Target: Trm112 family protein from Gammaproteobacteria (possibly one domain of it): MDKRLLDILCCPVSKTPVRLLNSSELHALNKAIDAGQVVTVADVAVQGRLSEGLITMDRKVVYRVEDGIPVMLPEEGIGTTQLNDFPAAV
Starting binder, a nanobody numbered sequentially along the chain: DVQLQASGGGSVQAGGSLRLSCVASQNISDLLYIGWYRQVPGSQRERVALIYGDLPLYAGSVEGRFTISRDNAKNSIYLQMNNLKPEDSAVYYCRARGSRSYWGQGTQVTVSS

Structures and outcomes alike come from a structure prediction model, and no experiment has confirmed any of them.

Problem: The first round makes the mutation R97S. In CDR3, the binder's R97 forms a salt bridge with the target's E66. Determine whether the R97S variant retains, exceeds, or falls short of the parent's predicted binding.

Solution: It is predicted to fall far short, so the parent stands. S97 cannot be placed against the target with any confidence. A likely reason is charge: serine is short and neutral, and cannot pair with acidic E66 as arginine does.

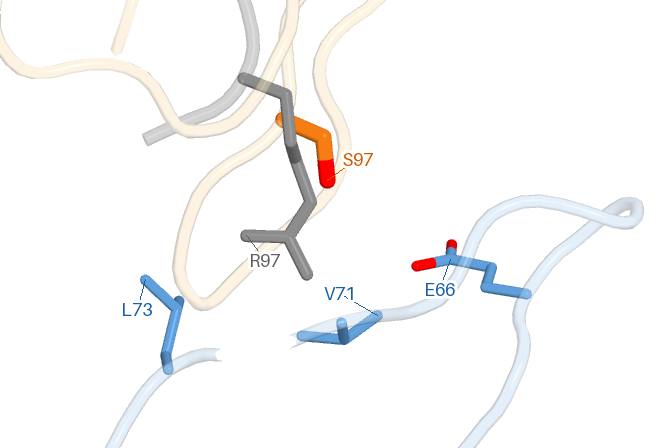
R97S in close-up, with the old side chain in gray, the new one in orange and the target's E66, V71 and L73 in blue. These views use one predicted model apiece and draw its polar contacts as dashes; the description keeps to bonds found in a majority of the models.

Problem: L50, in CDR2, lies against the target's I69. The next mutation is L50S. Does it leave predicted binding intact?

Solution: No, the model expects it to impair binding, and the parent is kept. The variant's placement is too uncertain to read contacts from. Serine is smaller and more polar than leucine, so it probably offers I69 a poorer greasy surface.

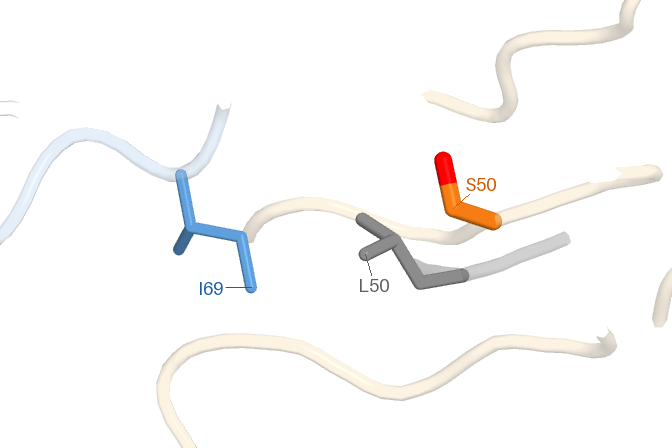
L50S beside the target's I69.

Problem: Also in CDR2, Y58 has no lasting contact with the target. Y58F removes its hydroxyl and keeps the ring. Does Y58F favour predicted binding or disfavour it?

Solution: Neither, it seems; the computed result is about the same, and the parent is not replaced. F58 has no steady contact either. That fits a side chain whose hydroxyl was doing no visible work at the interface.

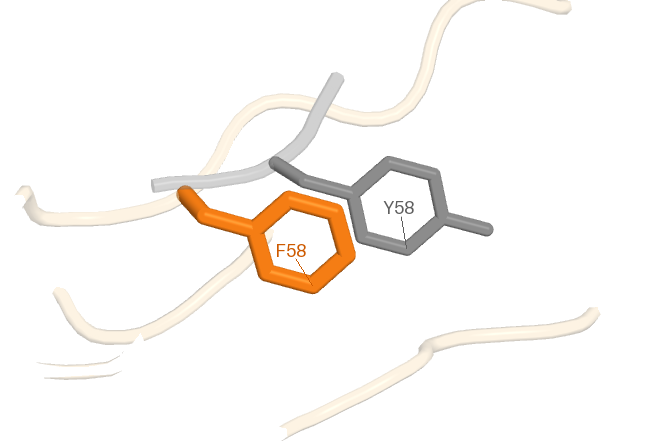
Y58F, with no target residue close enough to be drawn.

Problem: Two mutations arrive together, D54G in CDR2 and R95H in CDR3. D54 has no steady contact with the target, while R95 shares the target's E66 with R97, each through a salt bridge. If the pair were adopted, would it be worth keeping for binding purposes?

Solution: Yes, predicted binding improves with it, and the double variant becomes the parent. Yet G54 gains no steady contact and H95 loses the one R95 had. The contacts don't explain the gain, nor can it be credited to either mutation alone. R97 still holds E66, which may be why losing R95's salt bridge is tolerable.

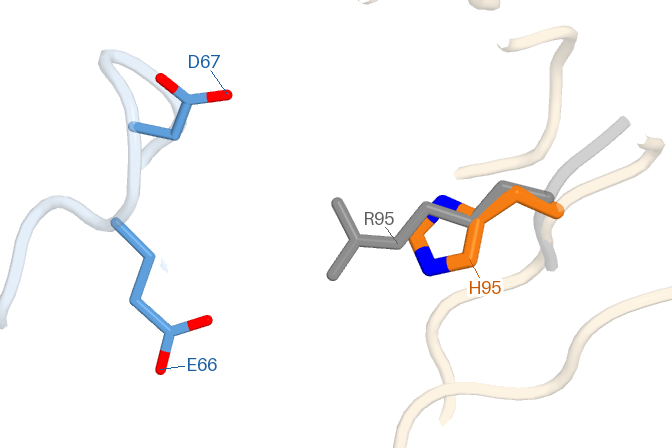
R95H, one of the round's two mutations, near the target's E66 and D67.

Problem: S101, in CDR3, makes no steady contact with the target. S101K gives it a long, positively charged side chain. Gain, loss or no change in predicted binding?

Solution: Gain, and K101 is carried forward. It forms a salt bridge with E66, and nearby R97 now also packs against L73 and pairs with E76. The plain inference is charge: this edge of the target is acidic, and lysine can exploit it where serine could not.

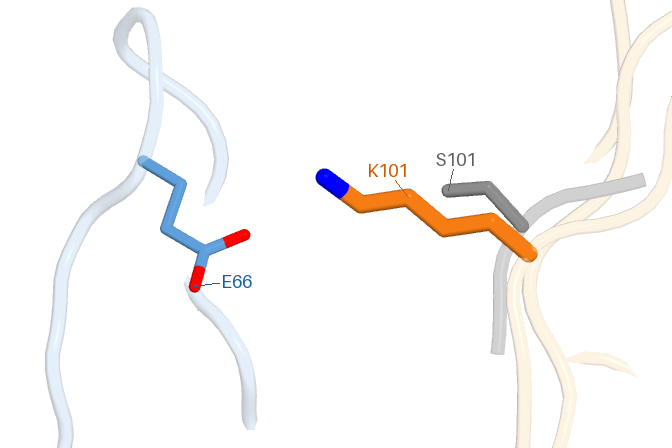
S101K near the target's E66.

Problem: L31, in CDR1, has no steady target contact. The mutation is L31F, an aromatic ring for an aliphatic chain. Determine whether the variant retains, exceeds, or falls short of the parent's predicted binding.

Solution: It roughly retains it, and the parent goes on unchanged. F31 finds no steady contact either. The likely lesson is that extra hydrophobic surface adds little where it does not meet the target.

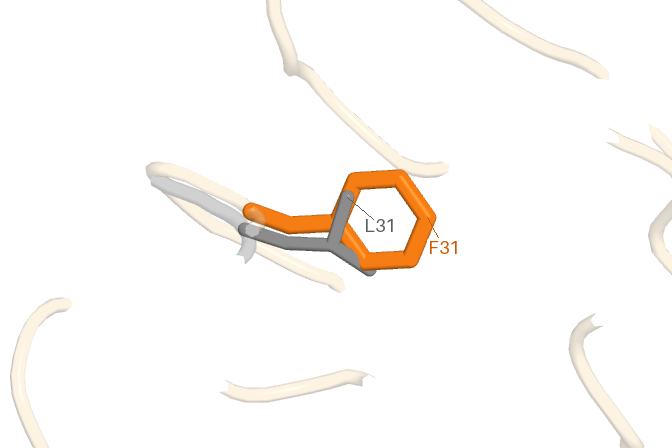
L31F, with no target residue near enough to be drawn.

Problem: G98 sits in CDR3 between R97 and S99, just grazing the target's L73. G98V adds a branched side chain. Does it leave predicted binding intact?

Solution: No, the model expects a severe loss, and the parent remains. No trustworthy placement of V98 emerges. Perhaps valine's bulk is too much for this spot, though without a reliable pose that stays a guess.

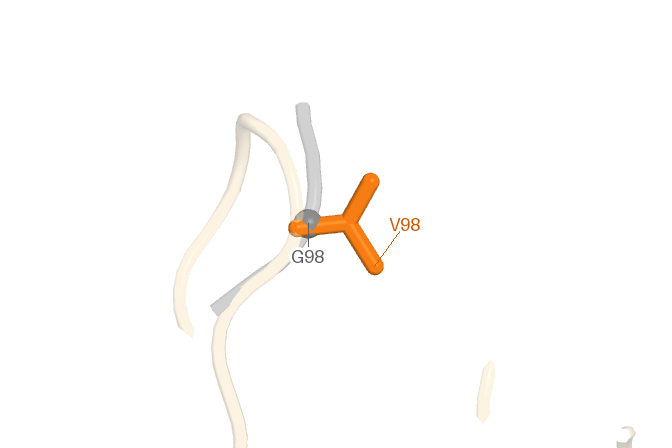
G98V, with no target residue close enough to be drawn.

Problem: L32, in CDR1, now rests on three target residues, V71, M72 and L73. L32A trims it to a methyl group. Does L32A favour predicted binding or disfavour it?

Solution: It strongly disfavours it, and L32 stays. A32 reaches only L73. Elsewhere, R97 picks up V71, but L55 loses R4 and L5, and L57 loses D2. Alanine is probably just too small to cover the hydrophobic patch that leucine fills.

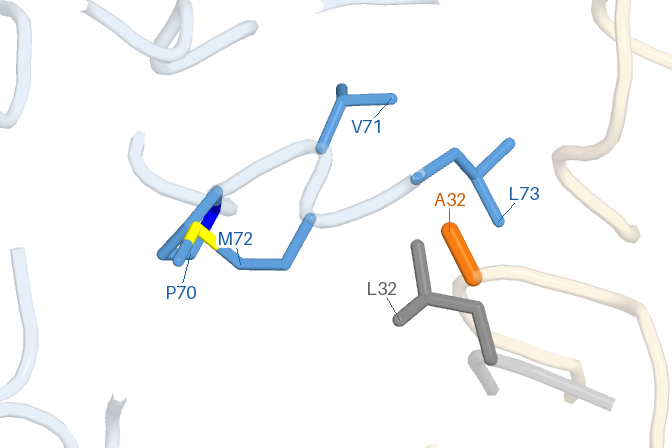
L32A near the target's P70, V71, M72 and L73.

Problem: Y52, in CDR2, packs against the target's L5, L9, I69 and P70, and its side chain hydrogen-bonds to P70's backbone. If Y52G were adopted, would it be worth keeping for binding purposes?

Solution: No, predicted binding declines steeply with it, and the parent is retained. The model offers no dependable pose for G52. Glycine has no side chain, so it can supply neither the packing nor the side-chain hydrogen bond, which is reason enough to expect a loss.

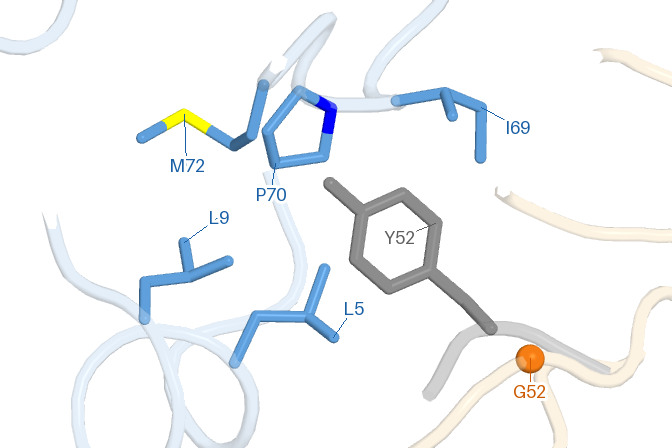
Y52G laid onto the earlier design's pose, with the target's L5, L9, I69, P70 and M72.

Problem: Two CDR2 mutations come together, L50W and Y52W. L50 covers I69; Y52 has the packing and hydrogen bond just described. Both become large aromatics. Gain, loss or no change in predicted binding?

Solution: A large loss, and neither is kept. Neither tryptophan settles into a pose worth trusting. Two added bulky rings may overfill the space beside I69, but the round cannot say which one does the harm.

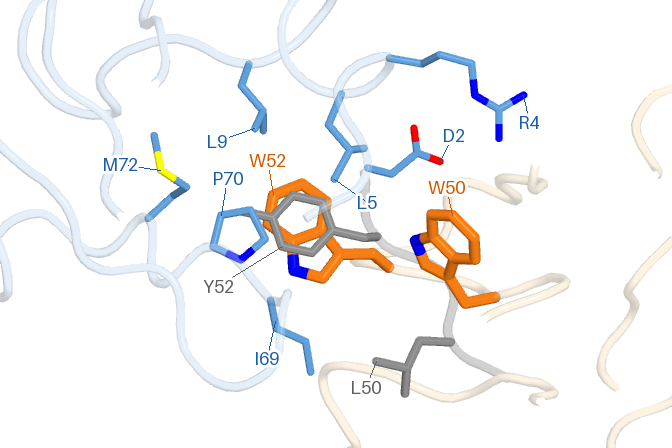
L50W and Y52W near the target's D2, R4, L5, L9, I69, P70 and M72.

Problem: Back to G98, which still only brushes L73. G98A adds a single methyl group. Determine whether the variant retains, exceeds, or falls short of the parent's predicted binding.

Solution: It is predicted to exceed it, and A98 joins the parent. A98 itself touches L73 as lightly as glycine did. Around it, S99 gains a hydrogen bond to E75 while R97 gives up its packing on L73. Alanine is far smaller than valine, so the position may accept a little bulk but not much.

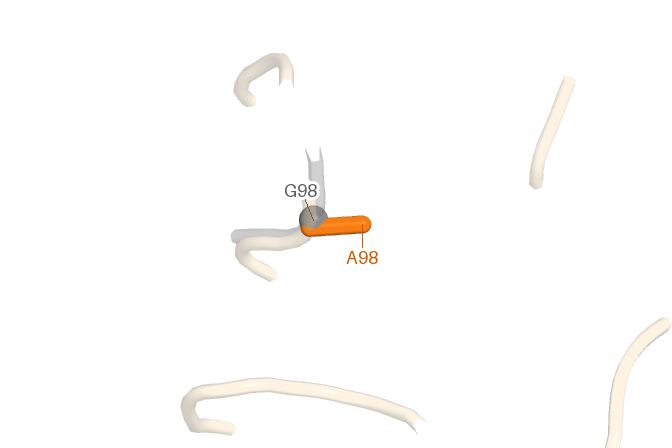
G98A, with no target residue near enough to be drawn.

Problem: Two prolines enter CDR2 through G53P and L57P. G53 barely meets I8, whereas L57 packs against D2 and L5. Does the pair leave predicted binding intact?

Solution: No, it is expected to impair binding, and the parent holds. P53 lightly touches L5 and I8, but P57 has no steady contact. L32 also loses M72, Y52 loses L9 and L55 loses R4. Proline stiffens a backbone, which may disturb this loop; the two mutations' shares cannot be separated.

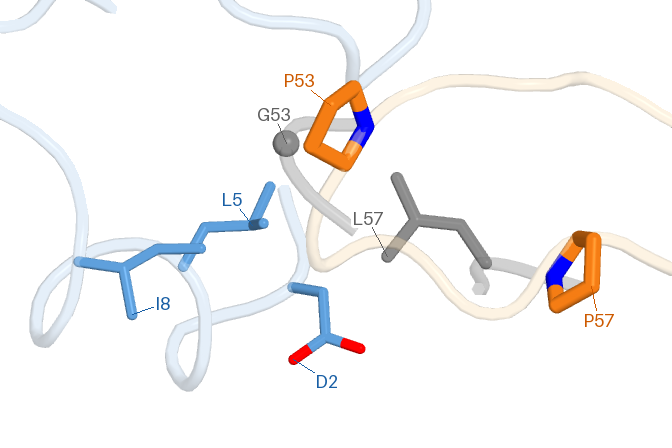
G53P and L57P near the target's D2, L5 and I8.

Problem: CDR1 takes two mutations, L32F and Y33S. L32 covers V71, M72 and L73, and its neighbour Y33 packs on I69. Does the pair favour predicted binding or disfavour it?

Solution: It strongly disfavours it, so the parent is unchanged. Neither new residue can be placed confidently. Serine is small and polar, a poor replacement for a ring resting on I69, but F32 may share the blame.

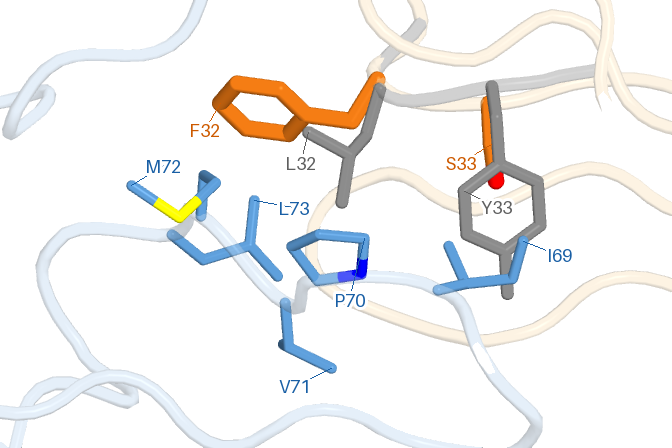
L32F and Y33S near the target's I69, P70, V71, M72 and L73.

Problem: Now Y33 changes alone, to valine. The tyrosine packs on I69; Y33V keeps a hydrophobic side chain but removes the ring. If adopted, would it be worth keeping for binding purposes?

Solution: No, predicted binding drops sharply, and Y33 remains. V33 still packs on I69, Y37 gains a hydrogen bond to D67 and R97 reaches V71. Against that, L32 loses M72, R47 loses I69 and S99 loses E75. Valine probably covers less surface than tyrosine's broad ring.

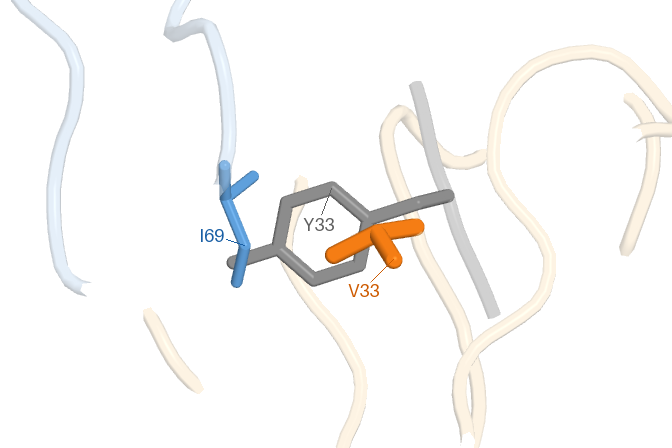
Y33V near the target's I69.

Problem: L32R puts a long, charged side chain where leucine packs on V71, M72 and L73. Gain, loss or no change in predicted binding?

Solution: A large loss, and the parent keeps its leucine. R32 does hydrogen-bond to M72's backbone and pack on L73, but S99 loses its hydrogen bond to E75. The likeliest reason is polarity: a charged group is a poor match for a hydrophobic patch.

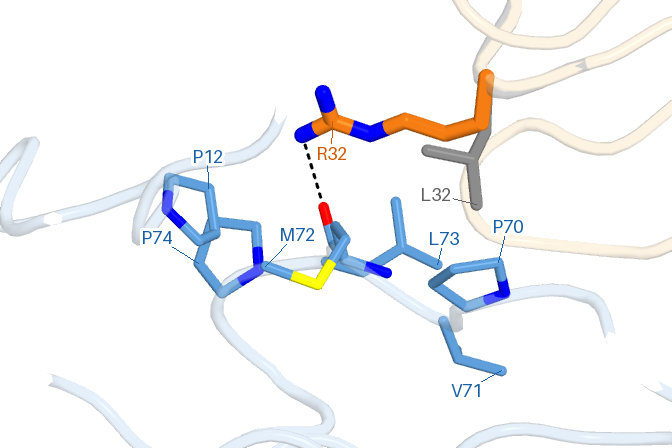
L32R near the target's P12, P70, V71, M72, L73 and P74.

Problem: S99, in CDR3, hydrogen-bonds to the target's E75. S99R offers that acid a full positive charge. Determine whether the variant retains, exceeds, or falls short of the parent's predicted binding.

Solution: It about retains it, and S99 stays in the parent. R99 packs on E75 and forms a salt bridge with it. The contacts look stronger on paper, yet they don't explain why no benefit is predicted.

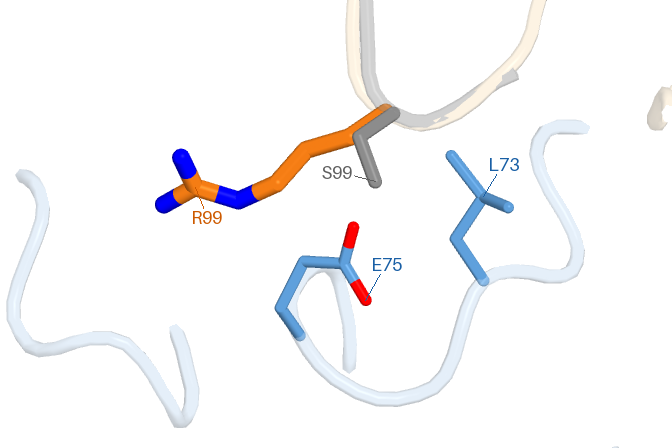
S99R near the target's L73 and E75.

Problem: Y33L and S99K are made together. Y33 packs on I69, and S99 hydrogen-bonds to E75. Does the pair leave predicted binding intact?

Solution: No, the model foresees a severe loss, and the parent survives. L33 only skims I69, K99 packs on E75 without a salt bridge, and L32 loses V71. The missing aromatic ring at 33 is a plausible cause, but K99's part is unresolved.

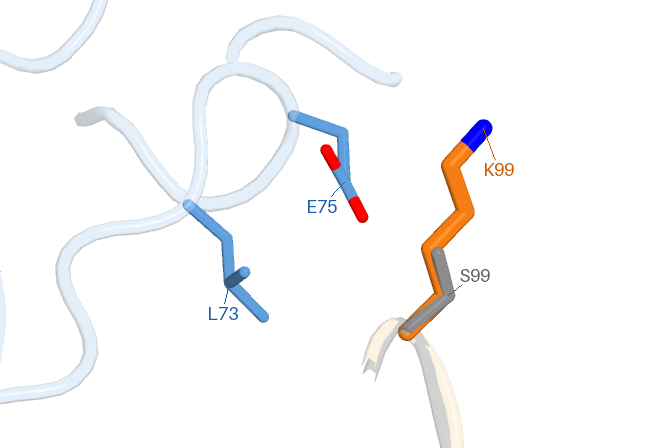
S99K, one of the round's two mutations, near the target's L73 and E75.

Problem: L32S and R97K alter both a hydrophobic anchor and a charged one. L32 covers V71, M72 and L73; R97 pairs with E66. Does the pair favour predicted binding or disfavour it?

Solution: It strongly disfavours it, and the parent is kept. Neither residue finds a confident position. Serine is too small and polar to replace leucine's greasy surface, which may account for much of the loss; whether K97 could serve on its own stays open.

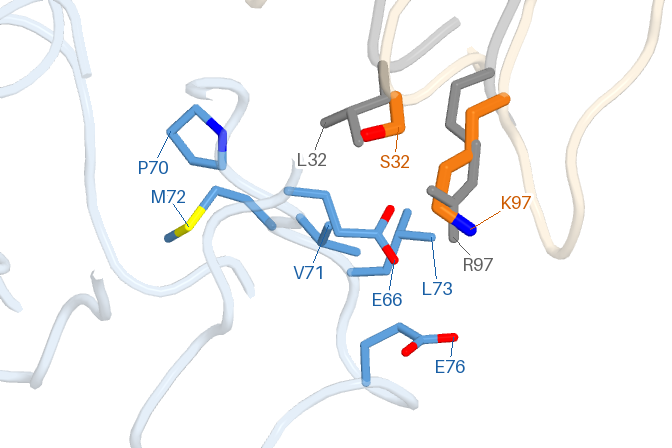
L32S and R97K near the target's E66, P70, V71, M72, L73 and E76.

The best design therefore carries D54G, R95H, S101K and G98A, and is predicted to bind far better than the start, with moderate confidence in its interface: DVQLQASGGGSVQAGGSLRLSCVASQNISDLLYIGWYRQVPGSQRERVALIYGGLPLYAGSVEGRFTISRDNAKNSIYLQMNNLKPEDSAVYYCHARASRKYWGQGTQVTVSS

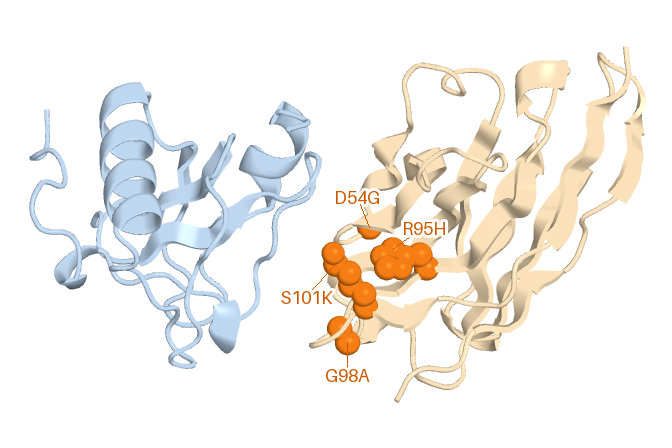
The whole complex, target in pale blue and binder in pale orange, with the side chains that differ from the start as orange spheres.

So what does this target want from a binder? The predictions favor a hydrophobic centre with a positively charged edge. At 32, keep leucine over V71, M72 and L73: alanine and arginine each fail alone, and phenylalanine and serine fail in company. At 33, keep tyrosine on I69, since even valine costs dearly. At 52, keep tyrosine for its packing and its hydrogen bond to P70; glycine fails, and tryptophan fails alongside L50W. At 50, leucine suits I69 better than serine.

For the acidic edge, keep arginine at 97 and lysine at 101, both facing E66. Serine fails at 97, and lysine there is untested alone. At 99, serine and arginine serve about equally beside E75. At 98, stay small: alanine helps, valine hurts badly. Avoid the paired prolines at 53 and 57, though which one does the harm is unknown. Expect little from swapping in phenylalanine at 31 or 58, where nothing steadily meets the target.